User: The target is a thioredoxin-like protein from Haliotis: MQMLTTKAGFDQALASSAGLVVVFFTADWSGPCRMMKPEAELMATKYSNVAFFMVNVDENSDTAEKCKIEGLPTFKFYKNGTEVDSLVGASGAGFEDKITHNQ

The starting binder is a nanobody: QVQLQESGGGLVQAGGSLRLSCAASGNISRIAIYGWYRQAPGKERELVASIINDGSTGYADSVKGRFTISRDNAKNTVYLQMNSLKPEDTAVYYCAAGHFYDPDNLMGPEEGYNYWGQGTQVTVSS

Modelled complex:
Amino acid sequence: MQMLTTKAGFDQALASSAGLVVVFFTADWSGPCRMMKPEAELMATKYSNVAFFMVNVDENSDTAEKCKIEGLPTFKFYKNGTEVDSLVGASGAGFEDKITHNQ
Amino acid sequence: QVQLQESGGGLVQAGGSLRLSCAASGNISRIAIYGWYRQAPGKERELVASIINDGSTGYADSVKGRFTISRDNAKNTVYLQMNSLKPEDTAVYYCAAGHFYDPDNLMGPEEGYNYWGQGTQVTVSS
């Protein structure tokens, strides 16, 4: 999964993607984020038509602020540059369900 | 650009009560979590209580039932009511604030707190 390190890179990733986009908001100090990272990488392999990205909230704080992130982990789901769904907290089954529902 | 100012520390006899206050100022609109830490001499700093914007709270086992964290949004102030104080509660108490929290465990790690007050001494005599 590609890490988006700037707000401009985040905006470009949403604009350039034709299908479902999933953004995983994470922090290095968050245990739940570390547990969800391998789950998100598995989903990126399983759903190859879905674009998956990461944002580290400490390294890309402008993007985290724009998206109003508070709980970690947070997954945001986008189509055509518009948020269509979100998931707050570490739930592997909940994460896959959101991917299949919004595909 | 967030400032935290603690007050209300002091000397109290065992069994007594104190109320700590933490006045928050500056760019506080993005604060998602407040916490009270304490550090006793020779010990690591520990989180004792936390509160998020919806009023949900977390407590360390050592203070459950004795300490209560609360906030007054109109005054941008967070409180720690400390009852049934024990000598082992003697510490410097710090107010801390952060932008992010774990929704499943409000007693998250220190790295989630971005801003810190100067601390206020609480001393509990036997």

Where do they meet?

Reply: Numbering runs sequentially along each chain, without an antibody scheme. The binder's CDR3 lays F100 among target W29, V57, A64, I69, E70 and L72, while Y101 pairs its backbone with target E70 and L72. Binder P103 touches target G71 and V88, and binder P109 and E111 rest against target W29. From CDR1, R30 forms a salt bridge with target E65, and A32 touches target E70. All structures and binding effects here come from computation, not measurement.

User: How does A32D in the binder alter the interaction?

Reply: The predicted interaction is greatly diminished. A32 sits against target E70, and with aspartate there is no reliable pose. A negative charge beside that glutamate probably repels it. The starting design remains the current lead.

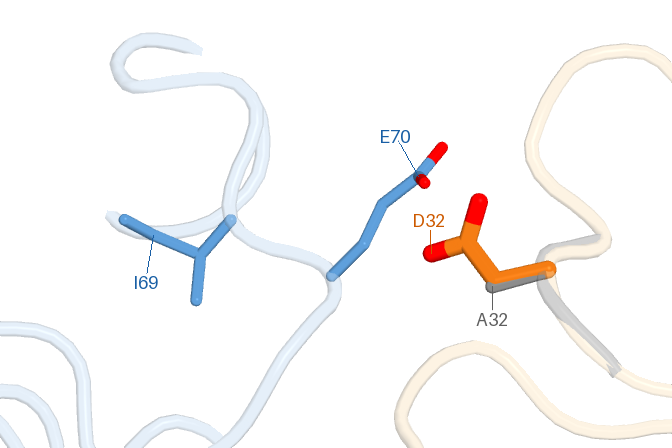
A32D is overlaid on the earlier pose near target I69 and E70, with the old side chain gray, the new one orange and target residues blue. Here and below, any dashes link polar atoms that lie close in one sampled model; some don't hold up in repeat predictions, and the text doesn't count them.

User: Does the binder attach better after N53R?

Reply: Yes, it is predicted to attach better. N53 in CDR2 only grazes target E70, whereas arginine lies against it and forms a salt bridge. A long, positive side chain seems to suit this acidic spot. The mutant becomes the current lead.

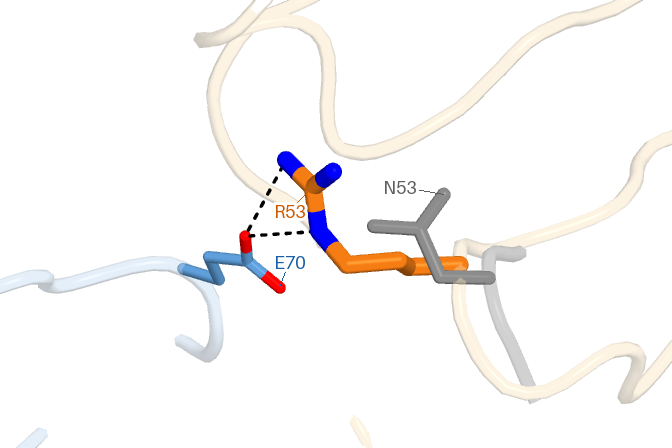
N53R is shown with target E70.

User: Give me a call on F100D: keep, cut or indifferent?

Reply: Cut; predicted binding worsens sharply. The phenyl ring fills a largely hydrophobic pocket, and the aspartate mutant has no dependable pose. Burying a short, charged group among target V57, I69 and L72 is likely costly.

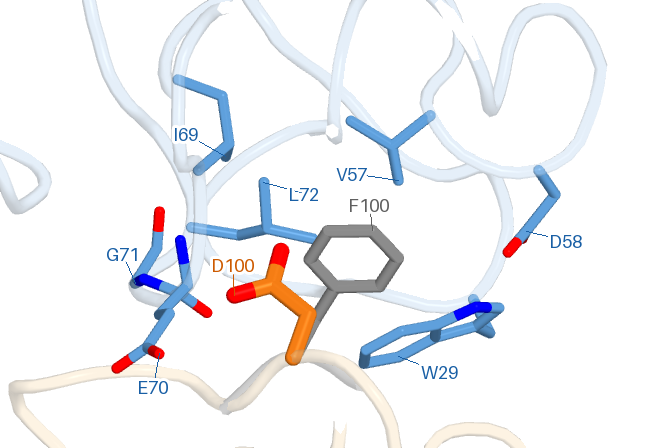
F100D is overlaid on the earlier pose among target W29, V57, D58 and I69 to L72.

User: Does binding rise after E111I?

Reply: No, it is predicted to fall steeply. Both glutamate and isoleucine touch target W29, so the contacts do not explain the drop. The glutamate's charge or flexibility may matter to this stretch of CDR3.

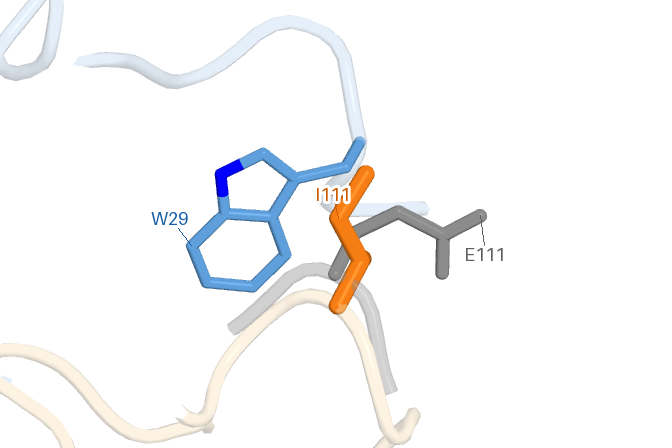
E111I is shown with target W29.

User: What does R30T do to the interaction?

Reply: It diminishes it in the prediction. Threonine still touches target E65, but the salt bridge is gone. Arginine's long reach and charged guanidinium tip probably fit that helix glutamate better.

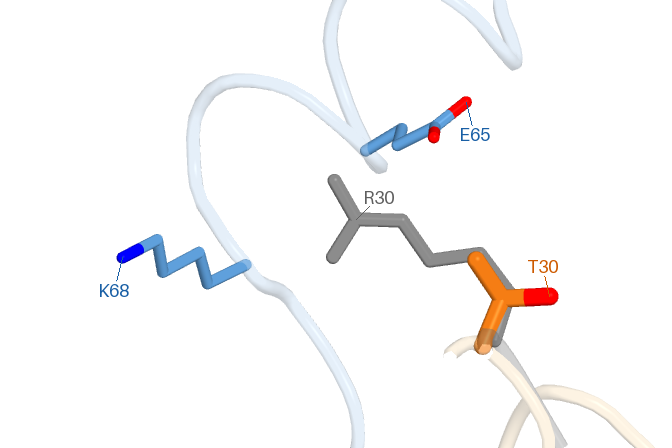
R30T is shown with target E65 and K68.

User: Is attachment better with G112F?

Reply: No, the binder is expected to attach less well. G112 in CDR3 scarcely reaches target W29, while phenylalanine presses against it. Binder P103 gains contact with target G89, and binder D104 hydrogen bonds to the backbone of target A90. However, binder F100 loses target A64 and binder P109 loses W29, suggesting that the added bulk shifts the loop.

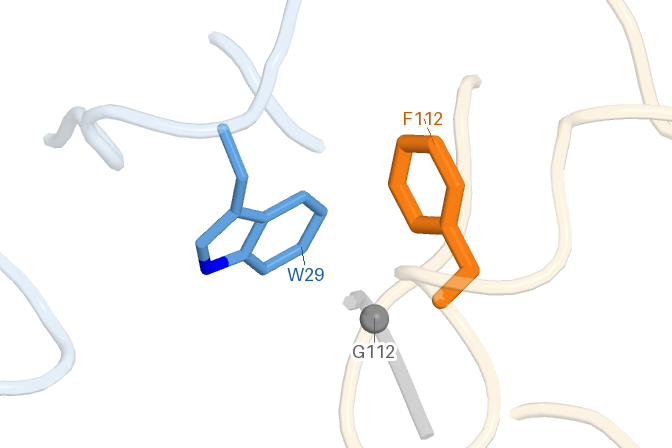
G112F is shown with target W29.

User: Keep or cut F100W?

Reply: Cut; modelled binding is much worse. Tryptophan retains most of the pocket contacts and adds a hydrogen bond to target D58, but loses touch with target E70. The larger double ring may sit awkwardly despite the new bond.

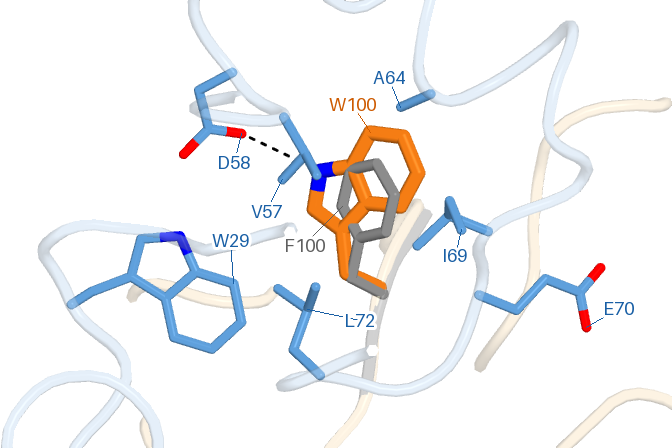
F100W is shown among target W29, V57, D58, A64, I69, E70 and L72.

User: Determine whether binding rises after R30K.

Reply: No, computed binding falls. Lysine keeps both the contact and the salt bridge with target E65, so charge alone seems insufficient. Arginine's broad tip can offer more hydrogen bonds, though the contacts do not reveal the difference.

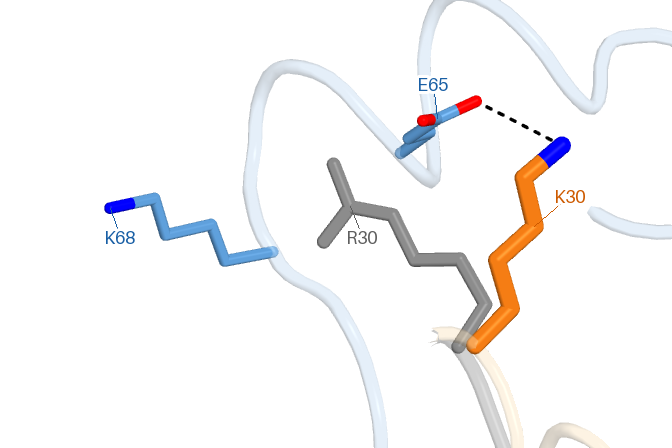
R30K is shown with target E65 and K68.

User: How does Y101K change the interaction?

Reply: The modelled interaction is greatly diminished. The backbone hydrogen bonds to target E70 and L72 survive, but the ring's packing against E70 and G71 disappears. Binder R53 also stops packing against E70, and binder P103 leaves target V88. The flat ring apparently covers this loop and supports its neighbours in a way lysine cannot.

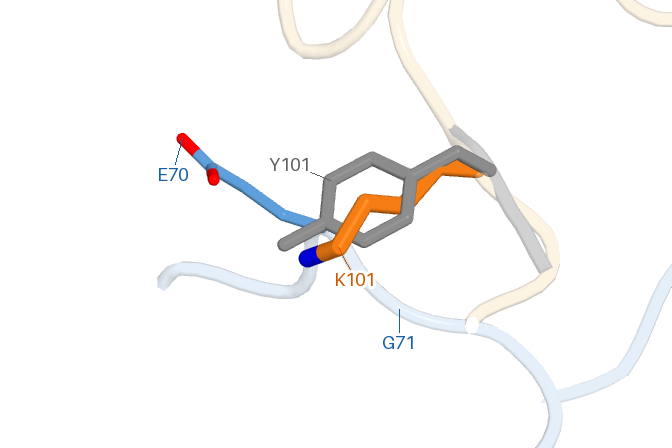
Y101K is shown with target E70 and G71.

User: Does F100P make the binder attach better?

Reply: No, it is predicted to attach far less well, and no trustworthy pose emerges. Proline cannot reach into the pocket as the phenyl ring does, and it may distort the backbone beside binder Y101.

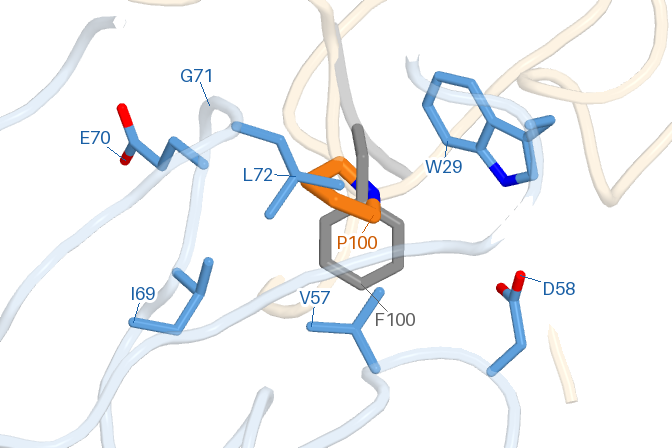
F100P is shown among target W29, V57, D58 and I69 to L72.

User: What is the call on F100L?

Reply: Cut; predicted binding worsens greatly. Leucine is hydrophobic too, yet the mutant finds no convincing pose. The pocket beside target W29 and L72 appears to need an aromatic ring's length and flat shape.

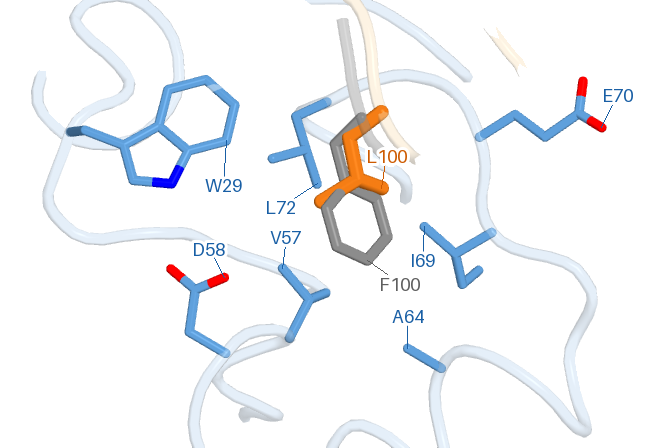
F100L is shown among target W29, V57, D58, A64, I69, E70 and L72.

User: Does binding go up with R30S?

Reply: No, it is expected to fall. Arginine's salt bridge to target E65 is lost, and serine makes no lasting contact with the target. It is probably too short to span the gap.

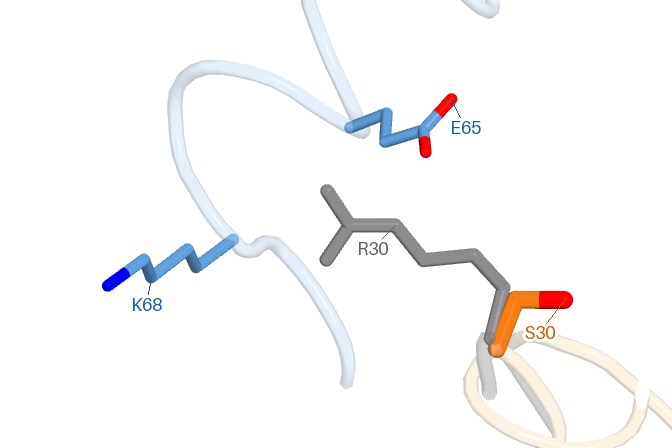
R30S is shown with target E65 and K68.

User: State how R30N alters the interaction.

Reply: The computed interaction is diminished. Asparagine touches target E65 and hydrogen bonds to it, but this neutral bond seems a poor substitute for arginine's charged pairing.

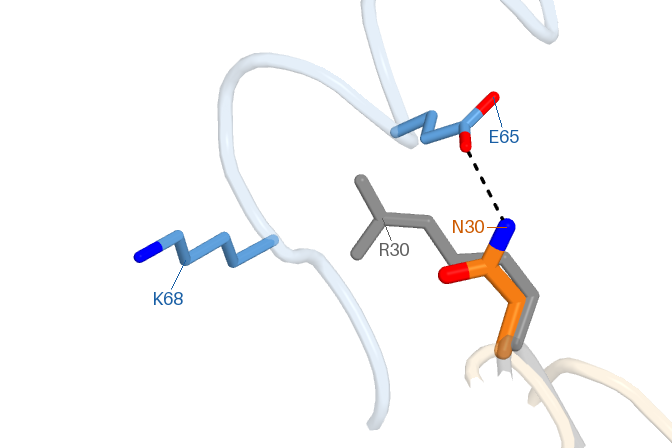
R30N is shown with target E65 and K68.

User: After E111F, does the binder attach better than before?

Reply: No, predicted attachment is much poorer. Phenylalanine touches target W29 just as glutamate does. An aromatic partner for tryptophan is chemically plausible, but as with isoleucine, the contact persists and leaves the loss unexplained.

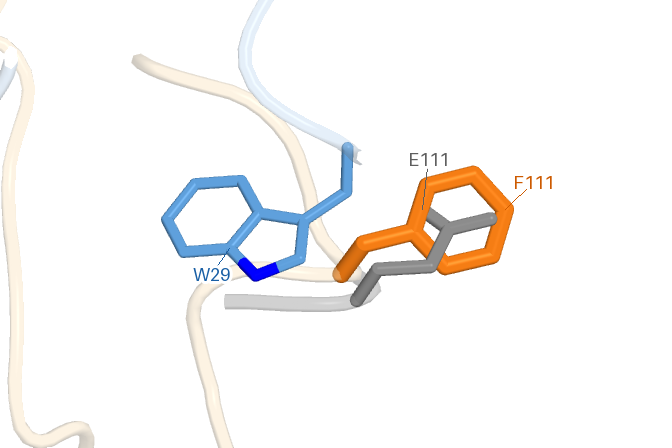
E111F is shown with target W29.

User: F100Y: keep, cut or indifferent?

Reply: Keep; predicted binding improves. Tyrosine touches the same target residues as phenylalanine: W29, V57, A64, I69, E70 and L72. It preserves the six-membered ring, and its hydroxyl may suit the pocket's polar edge, although no new hydrogen bond appears to account for the gain. The current lead now carries N53R/F100Y.

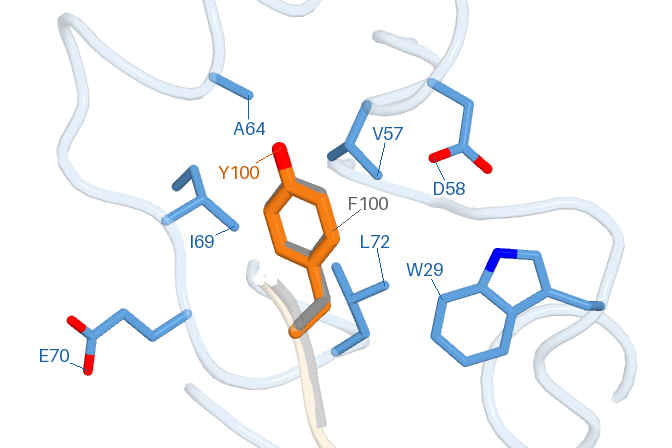
F100Y is shown among target W29, V57, D58, A64, I69, E70 and L72.

User: Does binding rise after G112V?

Reply: No, it falls a long way in the prediction. Valine makes fuller contact with target W29 than glycine does, but binder P109 loses its own, as happens with G112F. Glycine's small size or backbone freedom probably lets the loop settle around W29.

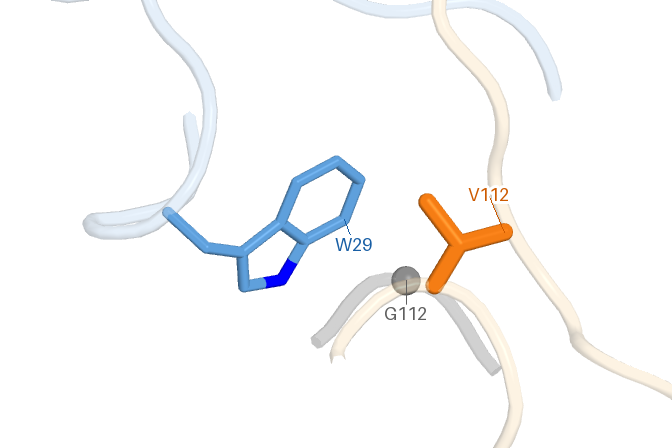
G112V is shown with target W29.

User: What happens to the interaction with E111W?

Reply: It is predicted to be greatly diminished. Tryptophan keeps the contact with target W29, and binder D104 gains a hydrogen bond to the backbone of target A90. Meanwhile, binder Y100 loses target A64 and binder P109 loses W29. Bulk may disturb the loop here, but the feature shared with E111I and E111F is a hydrophobic group replacing the acid.

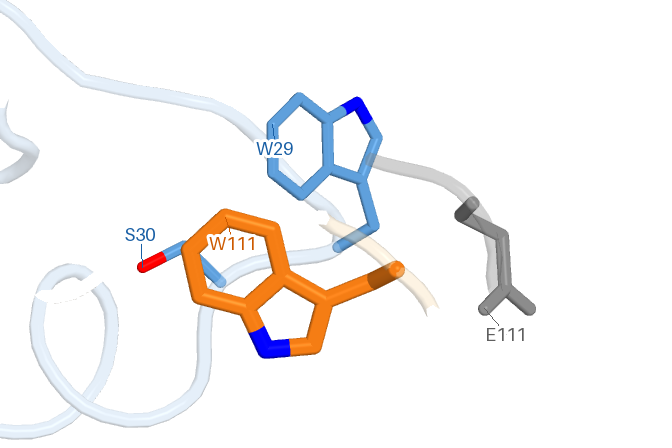
E111W is shown with target W29 and S30.

User: Does the binder attach better after R53K?

Reply: No, it is expected to attach about as before. Lysine lies against target E70 and preserves the salt bridge, so either long, positive side chain seems to serve here, unlike at binder position 30. The current lead keeps R53.

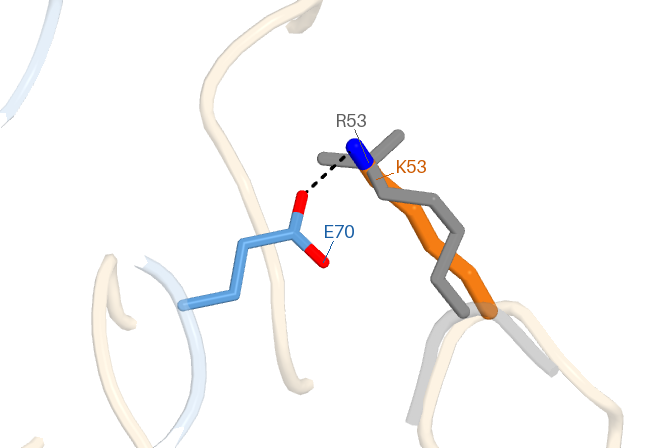
R53K is shown with target E70.

User: Give me a call on P103V.

Reply: Keep; modelled binding improves. Valine retains proline's contacts with target G71 and V88 and adds a backbone hydrogen bond with target L72. Binder D102 now touches and hydrogen bonds to target S30, and binder D104 bonds to the backbone of target A90. Valine has the backbone NH that proline lacks, which probably extends the pairing and seats the neighbouring residues. The edit joins the current lead.

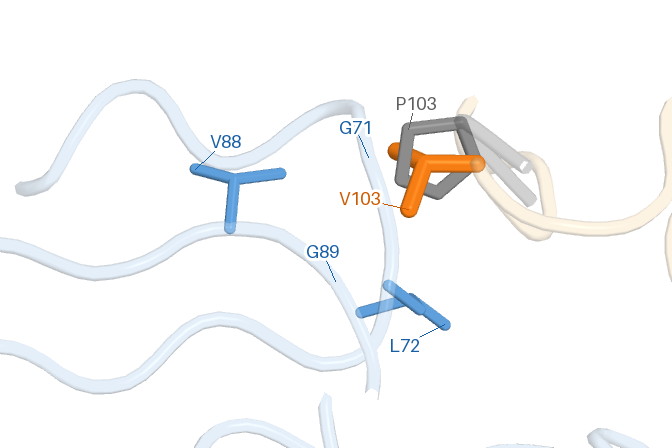
P103V is shown with target G71, L72, V88 and G89.

User: Which design is best overall?

Reply: The N53R/F100Y/P103V mutant, which is predicted to bind far better than the starting design and has a confidently modelled interface.

Its sequence is: QVQLQESGGGLVQAGGSLRLSCAASGNISRIAIYGWYRQAPGKERELVASIIRDGSTGYADSVKGRFTISRDNAKNTVYLQMNSLKPEDTAVYYCAAGHYYDVDNLMGPEEGYNYWGQGTQVTVSS

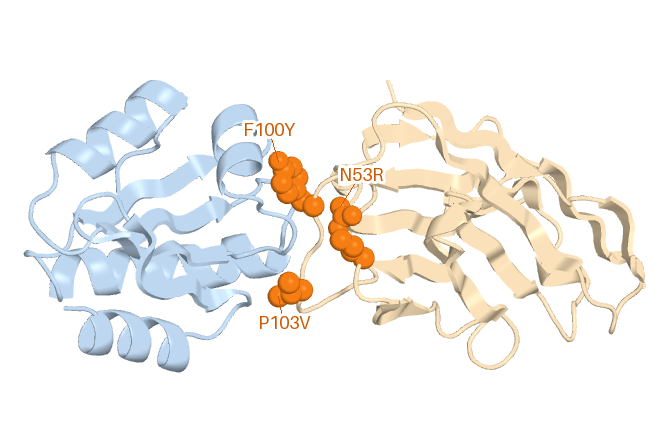
The whole final complex has the target in pale blue and the binder in pale orange, with side chains that differ from the start as orange spheres.

User: What does this target want from a binder?

Reply: The predictions favor an interface built around CDR3. Binder position 100 needs a six-membered aromatic ring, preferably tyrosine, for the pocket by target W29, V57, I69 and L72. Y101 supplies a ring over target E70 and G71, and together with V103 it pairs backbone to backbone with that loop. Binder D102 and D104 add hydrogen bonds to target S30 and A90.

Around this core, they favor positive partners for the target's glutamates: arginine specifically at binder position 30 for E65, and arginine or lysine at 53 for E70. Beside target W29, they favor retaining binder E111 and G112, with P109 in contact.

They disfavor aspartate at binder position 32, non-aromatic or oversized residues at 100, lysine at 101, and hydrophobic replacements at 111 or 112. An added contact is no guarantee of better predicted binding, especially when existing ones give way.